Designing a nanobody against a phage-Barnase-EndoU-ColicinE5/D-RelE-like nuclease 2 domain-containing protein

Our target was this nuclease-domain protein, or possibly one domain of it: MAGQIDLVVVTLEDPDYVIQGWDDEIIALKEYHPINSRETYLVVVYKNEENGFVITSFMTTKPDKIIKRGIIWKKLPEK

Our starting binder was a 113-residue nanobody: DVQLQASGGGSVQAGGSLRLSCVASQNISNFYVLGWYRQVPGSQRERVALIFRRLINYAGSVEGRFTISRDNAKNSIYLQMNNLKPEDSAVYYCRADYGNSYWGQGTQVTVSS

Folding the sequences together gives this model.
């Protein structure tokens, strides 16, 4: 994991959660610990098709409303 | 457990082509991430081409030269590699995720100038 690489790509590649979006949209969600060590999630919303794209991304400290939409995939706990 | 078997590597001259295959022991239609990474000794494994559900993403260094595809009926993913360069030489690993990440054993690609 490189600190200078696009966090959107990292989140798509290794999310903590994958959440059902609207229609064919999918939401990837990954926790980060930024400089001040406060737990923060990057939310990446993408169009789920071969020629799809990232629609938007943003940070949140309150992921619960997103997670409530329905988990498609969840990374297994470590330790 | 999911088993992944990678094949199709070999030696080619620069400008040549190779097609990698990876066969999964289970149905791949429900996996979240499918794709290919590569690794040169002494370096971290790097992304080459991934499918996030249906969304396809390529590393910039291979875009336009490599094409990832899948065949759900054969539980397989493929990487067509065209216009190969010496810097493409690496062990190529396939990946599939569902709950955990599963990795193939790797297939060596060697491109000579």
């Amino acid at each position: 994991m490189a600190g200078q690489i696009d966090l959107v790509v990292v989140t798509l590649e290794d999310p903590d959660y994958v959440i059902q979006g609207w229609d064919d949209e999918i939401i990837a969600l990954k926790e980060y610990h930024p400089i001040n060590s406060r737990e923060t999630y990057l939310v990446v919303v993408y169009k789920n098709e071969e020629n799809g794209f990232v629609i938007t991304s943003f940070m949140t400290t309150k992921p619960d409303k997103i997670i409530k939409r329905g988990i498609i995939w969840k990374k297994l706990p470590e330790k | 457990d999911v088993q992944l078997q990678a094949s199709g590597g070999g030696s080619v001259q620069a400008g040549g082509s190779l097609r990698l295959s990876c066969v999964a022991s289970q149905n791949i239609s429900n996996f979240y991430v499918l794709g290919w990474y590569r690794q040169v000794p002494g370096s971290q494994r790097e992304r080459v081409a991934l499918i996030f559900r249906r969304l396809i993403n390529y590393a910039g260094s291979v875009e336009g030269r490599f094409t990832i595809s899948r065949d759900n009926a054969k539980n397989s993913i493929y990487l067509q590699m065209n216009n190969l360069k010496p810097e493409d030489s690496a062990v190529y690993y396939c990946r599939a995720d569902y709950g955990n990440s599963y990795w193939g054993q790797g297939t060596q690609v060697t491109v000579s100038s």

Let's look at the site, numbering each chain sequentially rather than by an antibody scheme. A target helix presented L12 and E13 to binder residues including Y32, Y37, L50, F52 and R95. The target's strand and loop from Y46 to V54 met CDR2, and its stretch from W73 to L76 met CDR3. All structures and effects on binding here came from a prediction model, so take them as plausible guesses, not measurements.

1. Carrying R53I/R54I/I56R/Y98P, the binder was predicted to bind worse than the starting design, our current lead. Its R54 and I56 had rested against the target's N48 to E50 loop, while R53 and Y98 made only glancing contacts. The mutant could not be placed reliably, and no single mutation could be blamed.

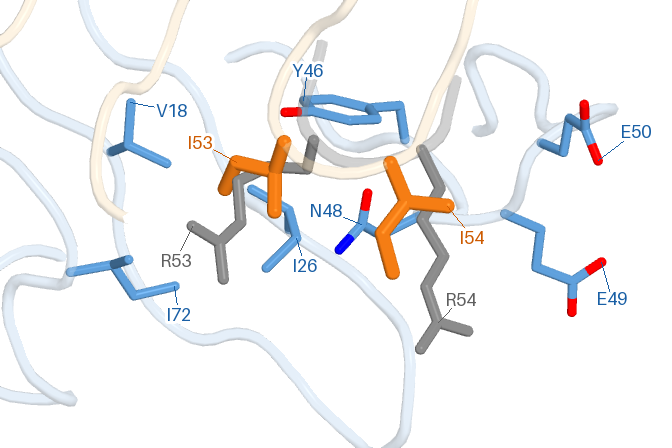
Binder R54I/R53I near target I26, Y46 and N48 to E50, with old side chains gray, new ones orange and target residues blue. The close-ups each come from a single predicted structure, whose polar contacts are dashed; a bond that most other predictions lack is treated as absent in the text.

2. Mutant L55Q was predicted to be affinity-lowering. The leucine had lain against target Y46 and G52, and with glutamine the binding position became uncertain. A polar amide probably suited this greasy patch poorly.

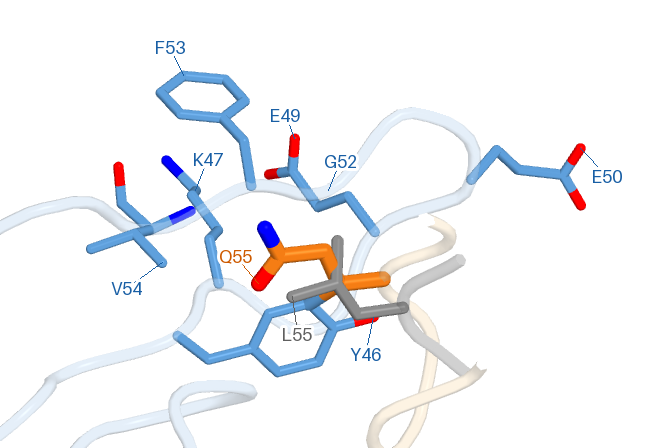
Binder L55Q near target Y46 and G52 to V54.

3. Scoring Y32F/V33A/L55P/N57L suggested poorer predicted binding, with no dependable complex. Y32F removed the hydroxyl that likely bonded to the backbone of target L12, and L55P replaced the leucine beside target Y46. Binder V33 and N57 had made little or no contact, but the four effects could not be separated.

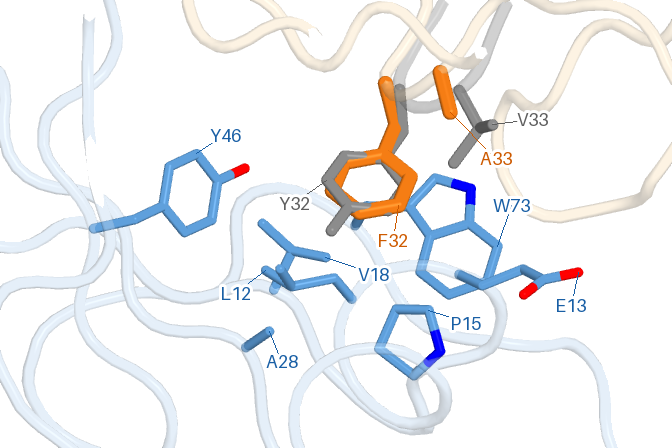
Binder Y32F/V33A, laid onto the earlier pose, near target L12, E13, P15 and W73.

4. Our model estimated that Y98F diminished binding. The tyrosine had only grazed target W73, yet removing its hydroxyl left the binder without a clear position. The contacts did not explain why.

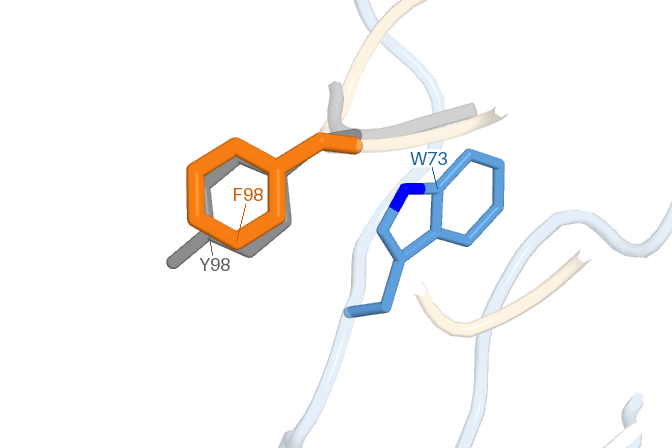
Binder Y98F, laid onto the earlier pose, beside target W73.

5. Carrying D97S, the binder was expected to bind worse than the current lead. The aspartate had merely brushed target W73, and the mutant gave no trustworthy complex, so the cause stayed open.

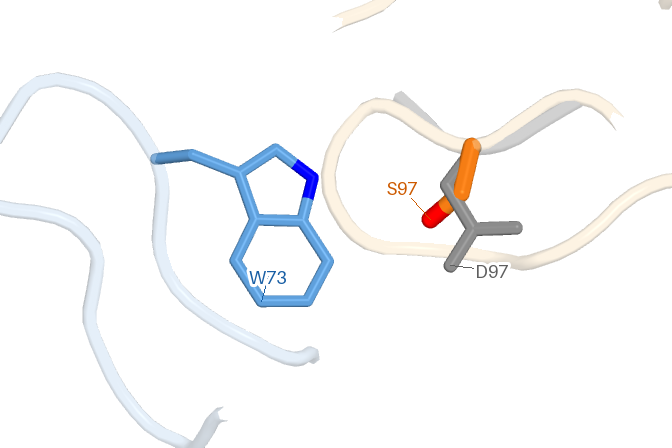
Binder D97S, overlaid on the earlier pose, beside target W73.

6. Mutant Y32T/F52L/R53H/Y98W was computed to be affinity-lowering, and its placement was unresolved. It removed two rings together: binder Y32 from target P15, V18 and W73, and binder F52 from target L12, E13 and Y46. Lost packing may have mattered, though no mutation was isolated.

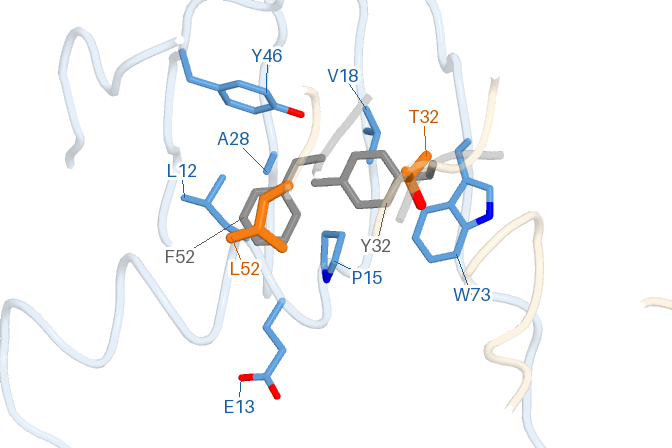
Binder Y32T/F52L near target L12, E13, Y46 and W73.

7. Scoring Y32F/V33I/L50M/R54Y pointed to poorer predicted binding. The mutations altered side chains facing target L12, E13 and the N48 to E50 loop all at once. Without a reliable new complex, we could not tell which mattered.

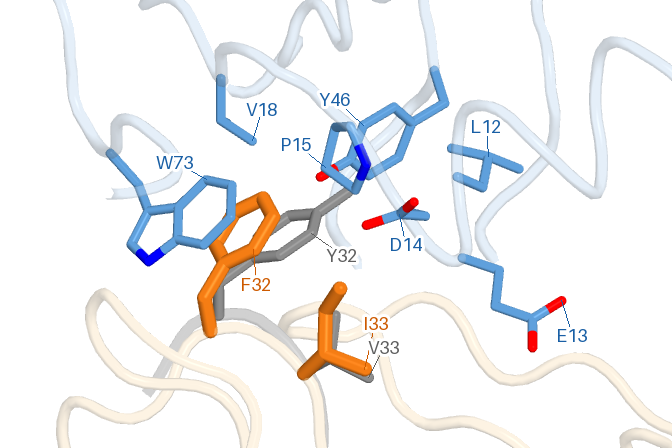
Binder Y32F/V33I near target L12 to P15 and W73.

8. Our model estimated that G99V weakened binding. The glycine had made a backbone-to-backbone hydrogen bond with target L76, and the mutant found no settled position. Valine branches close to the main chain and may have disfavored the shape that bond needed.

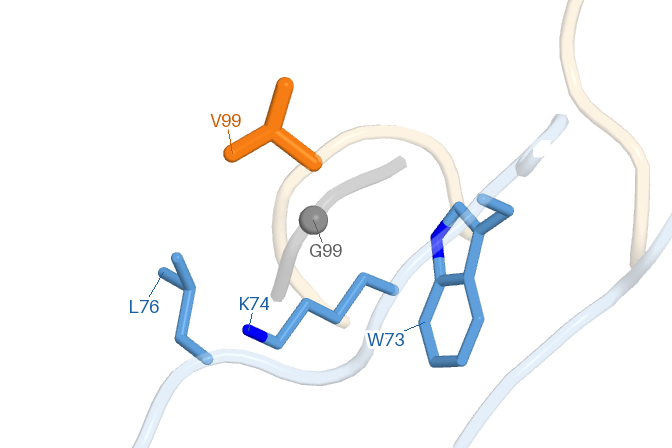
Binder G99V, laid onto the earlier pose, near target W73, K74 and L76.

9. Carrying L50S/F52Y/R53F/D97T, the binder was modelled as binding worse, so the starting design remained the current lead. Binder L50 and F52 had both leaned on target E13. Making them more polar may have spoiled that fit, but the mutant's placement was too doubtful to say.

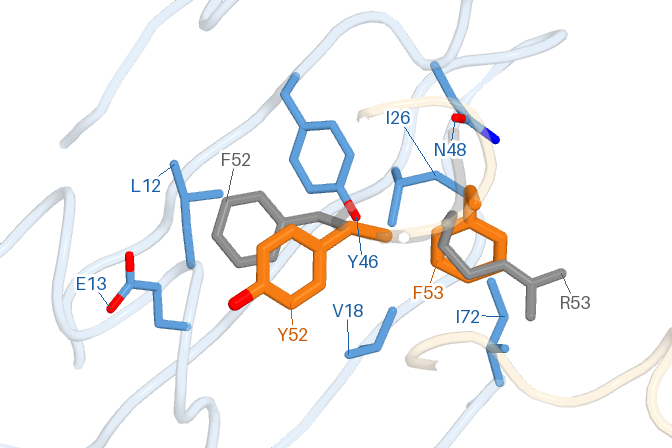
Binder F52Y/R53F near target L12, E13, I26 and Y46.

10. Mutant L55F/N57L/D97H/G99Q was predicted to be strongly affinity-enhancing, and it became the current lead. Binder F55 kept the leucine's contacts with target Y46 and G52 and reached on to F53 and V54. Binder L57 met target V9, where asparagine had lacked a steady partner, while H97 only skimmed target E13 and D14. Binder Q99 lay along target W73 and L76 and hydrogen-bonded to the backbone of K74 and L76. Elsewhere, binder V33 and Y98 settled against target E13 and W73, respectively, while binder R95 lost its bond to target E13 and N100 left target L76. Broader hydrophobic contact and added hydrogen bonding plausibly drove the gain, but the credit belonged to the set.

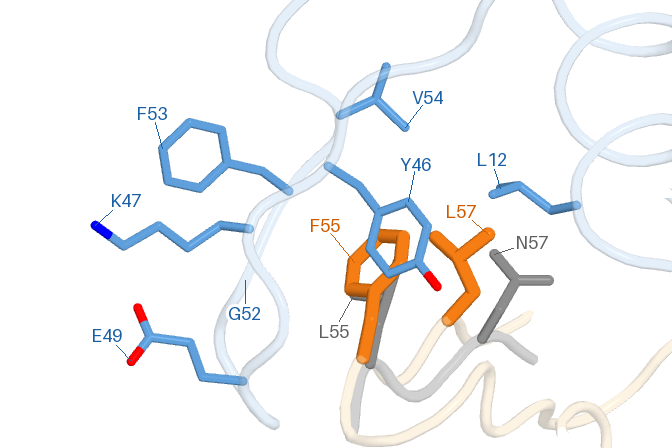
Binder L55F/N57L near target L12, Y46 and G52 to V54.

11. Scoring Q99S suggested far poorer predicted binding than the current lead's, and the complex became uncertain. Serine is polar too, but it was probably too short to cover target W73 and L76 while reaching the backbone as glutamine had.

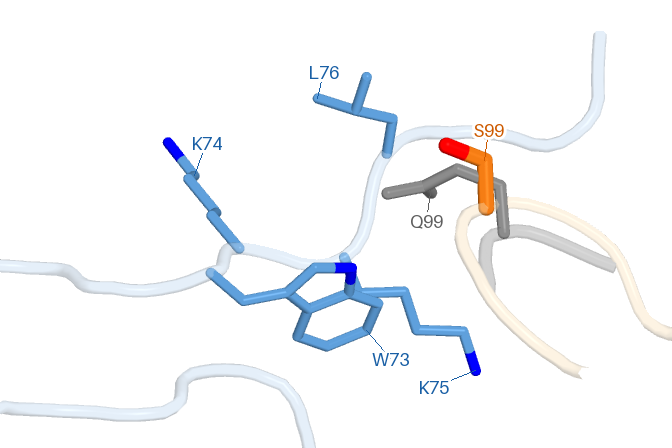
Binder Q99S beside target W73 to L76.

12. Our model estimated that R54T diminished binding. Threonine kept the backbone hydrogen bond to target N48 and still touched the loop, but the backbone pairing with target E50 disappeared. Binder F55 gained a bond to target N48 and lost contact with target V54, suggesting an unhelpful shift of CDR2.

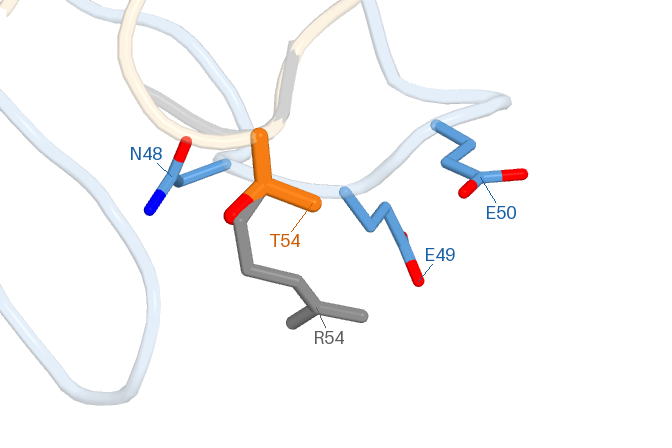
Binder R54T beside target N48, E49 and E50.

13. Carrying V33A, the binder was predicted to bind better, and this mutant became the current lead. Valine had pressed against target E13, whereas alanine hardly reached it, and binder R95 regained its hydrogen bond to that glutamate's backbone. The smaller side chain may have made room. Notice that this same mutation had been part of an unfavorable set in mutant 3.

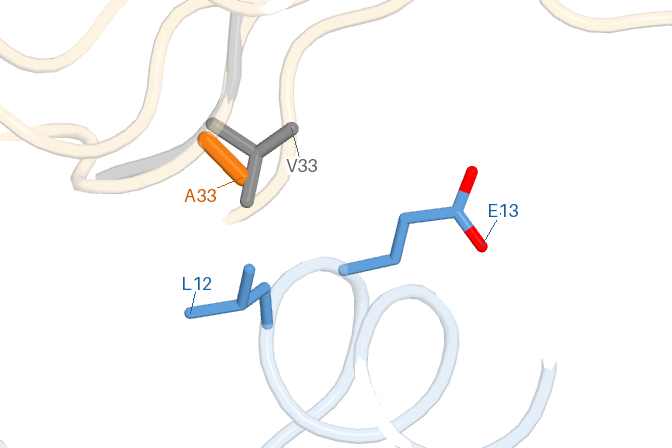
Binder V33A beside target L12 and E13.

14. Mutant L34V was computed to be strongly affinity-lowering. Neither side chain had a steady target contact, yet binder Y98 and Q99 both came off target W73. Binder R95 traded its bond to the backbone of target E13 for a salt bridge, and gains at target L12 and D14 did not compensate. The leucine probably supported the binding loops from within the fold.

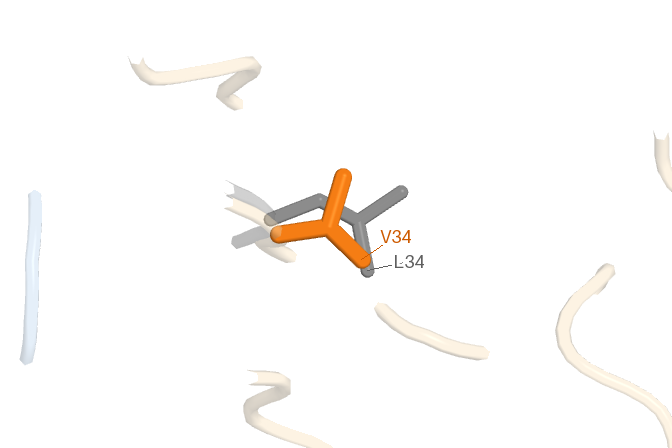
Binder L34V, with no target residue close enough to draw.

15. Scoring Y32T suggested better predicted binding, and the mutation joined the current lead. The tyrosine had covered target P15, V18 and W73, while threonine kept only W73. However, binder R95 now rested against target E13, and binder Q99 reached target K75. Removing the bulky ring may have let CDR3 sit more closely.

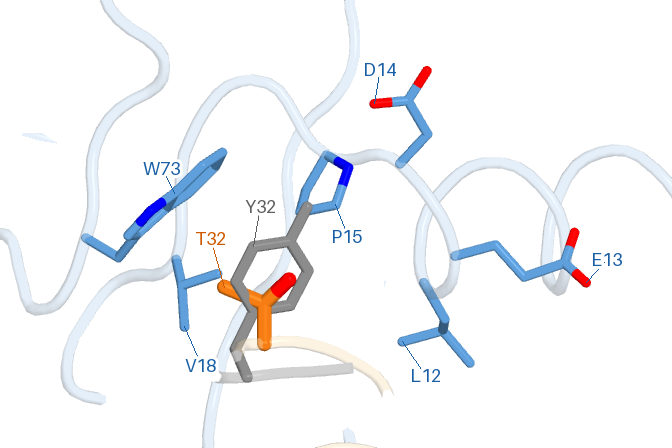
Binder Y32T near target E13, P15, V18 and W73.

16. Our model estimated that Q99G sharply diminished binding. The glutamine's packing and hydrogen bonds along target W73 to L76 gave way to a backbone bond with K75. Binder R95 also left target E13, H97 moved from target D14 to E13, and T32 picked up target P15. This reversion isolated the glutamine, which apparently anchored CDR3.

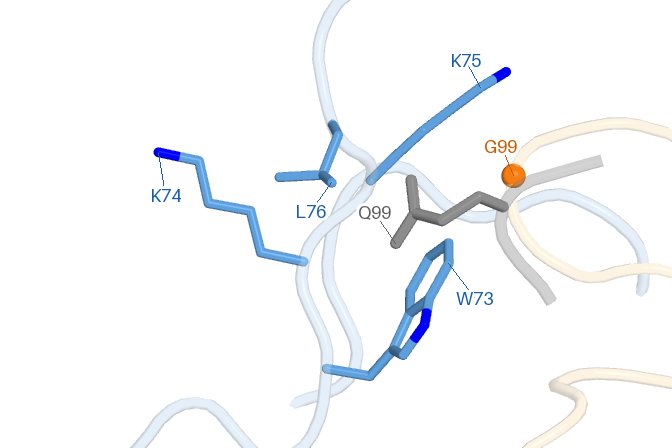
Binder Q99G beside target W73 to L76.

17. Carrying L50Y/R53Y/R54N/I56V, the binder was expected to bind far worse than the current lead. The old residues had touched target E13, I26 and the N48 to E50 loop. This broad rewrite of CDR2 yielded no convincing complex and no single culprit.

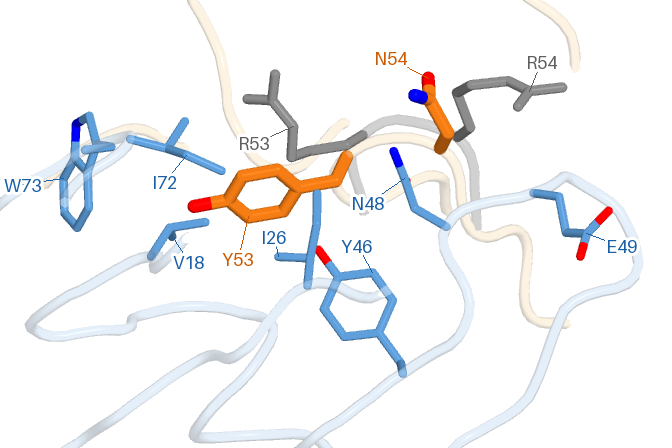
Binder R54N/R53Y, overlaid on the earlier pose, near target I26, Y46, N48 and E49.

18. Mutant L50F was predicted to be strongly affinity-lowering. Leucine had fitted against target E13, and with phenylalanine the binder could not be positioned reliably. A rigid ring may have crowded a glutamate already surrounded by binder side chains.

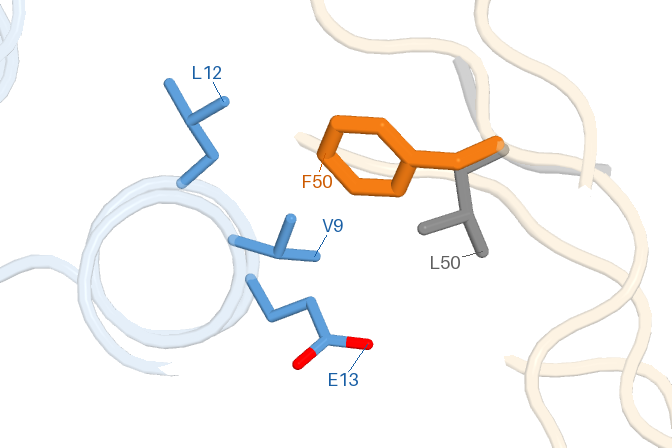
Binder L50F, laid onto the earlier pose, near target V9, L12 and E13.

19. Scoring F52S/R53N/F55M/R95Y suggested far poorer predicted binding, with no clear arrangement of the partners. The binder gave up both rings that met target Y46, along with the arginines at target I26 and E13. Any of these losses could have contributed.

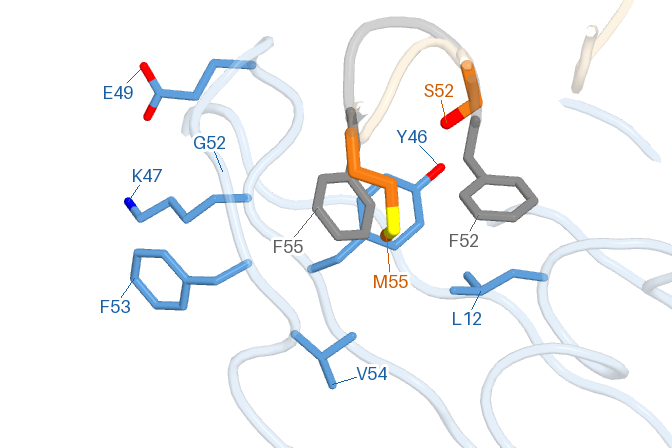
Binder F55M/F52S, overlaid on the earlier pose, near target L12, Y46 and G52 to V54.

The best design overall was therefore mutant 15, carrying Y32T/V33A/L55F/N57L/D97H/G99Q. It was predicted to bind far better than the start, with a confidently modelled interface.

Here is its sequence: DVQLQASGGGSVQAGGSLRLSCVASQNISNFTALGWYRQVPGSQRERVALIFRRFILYAGSVEGRFTISRDNAKNSIYLQMNNLKPEDSAVYYCRAHYQNSYWGQGTQVTVSS

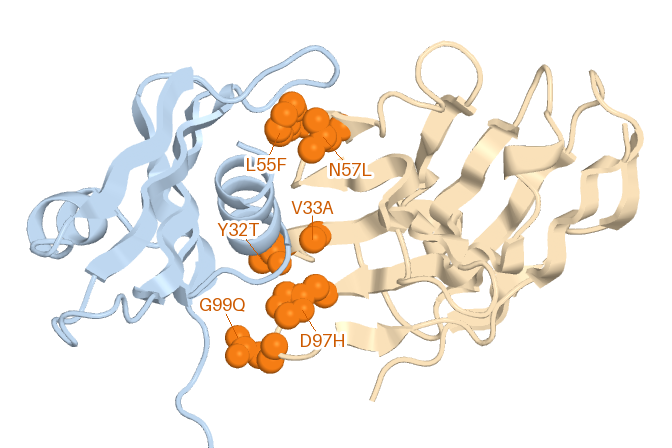
The whole final complex, with the target pale blue, the binder pale orange and side chains that differ from the start as orange spheres.

So what did this target want? Around its E13, the predictions favored polar partners and a close, uncrowded fit. In the final model, binder Y37 and R95 hydrogen-bonded to that residue, L50 and F52 lay against it, and framework R47 formed salt bridges with both it and target D6. Nearby, binder H97 bonded to target D14, and small side chains, T32 and A33, did better than the larger originals.

On either side, the predictions favored hydrophobic cover and hydrogen bonds to the target's backbone. Binder F55 covered the patch around target Y46 and binder L57 met target V9, although neither mutation was tested alone. Binder R54 held the target's N48 to E50 loop. The clearest preference was at binder position 99, where a long, polar glutamine could both lie along target W73 to L76 and bond to its backbone.

The predictions argued against serine, glycine or valine at binder position 99, a ring at 50, glutamine at 55 and threonine at 54. They also favored keeping binder L34 and Y98, where even conservative mutations lowered predicted binding despite little or no direct contact when they were tried.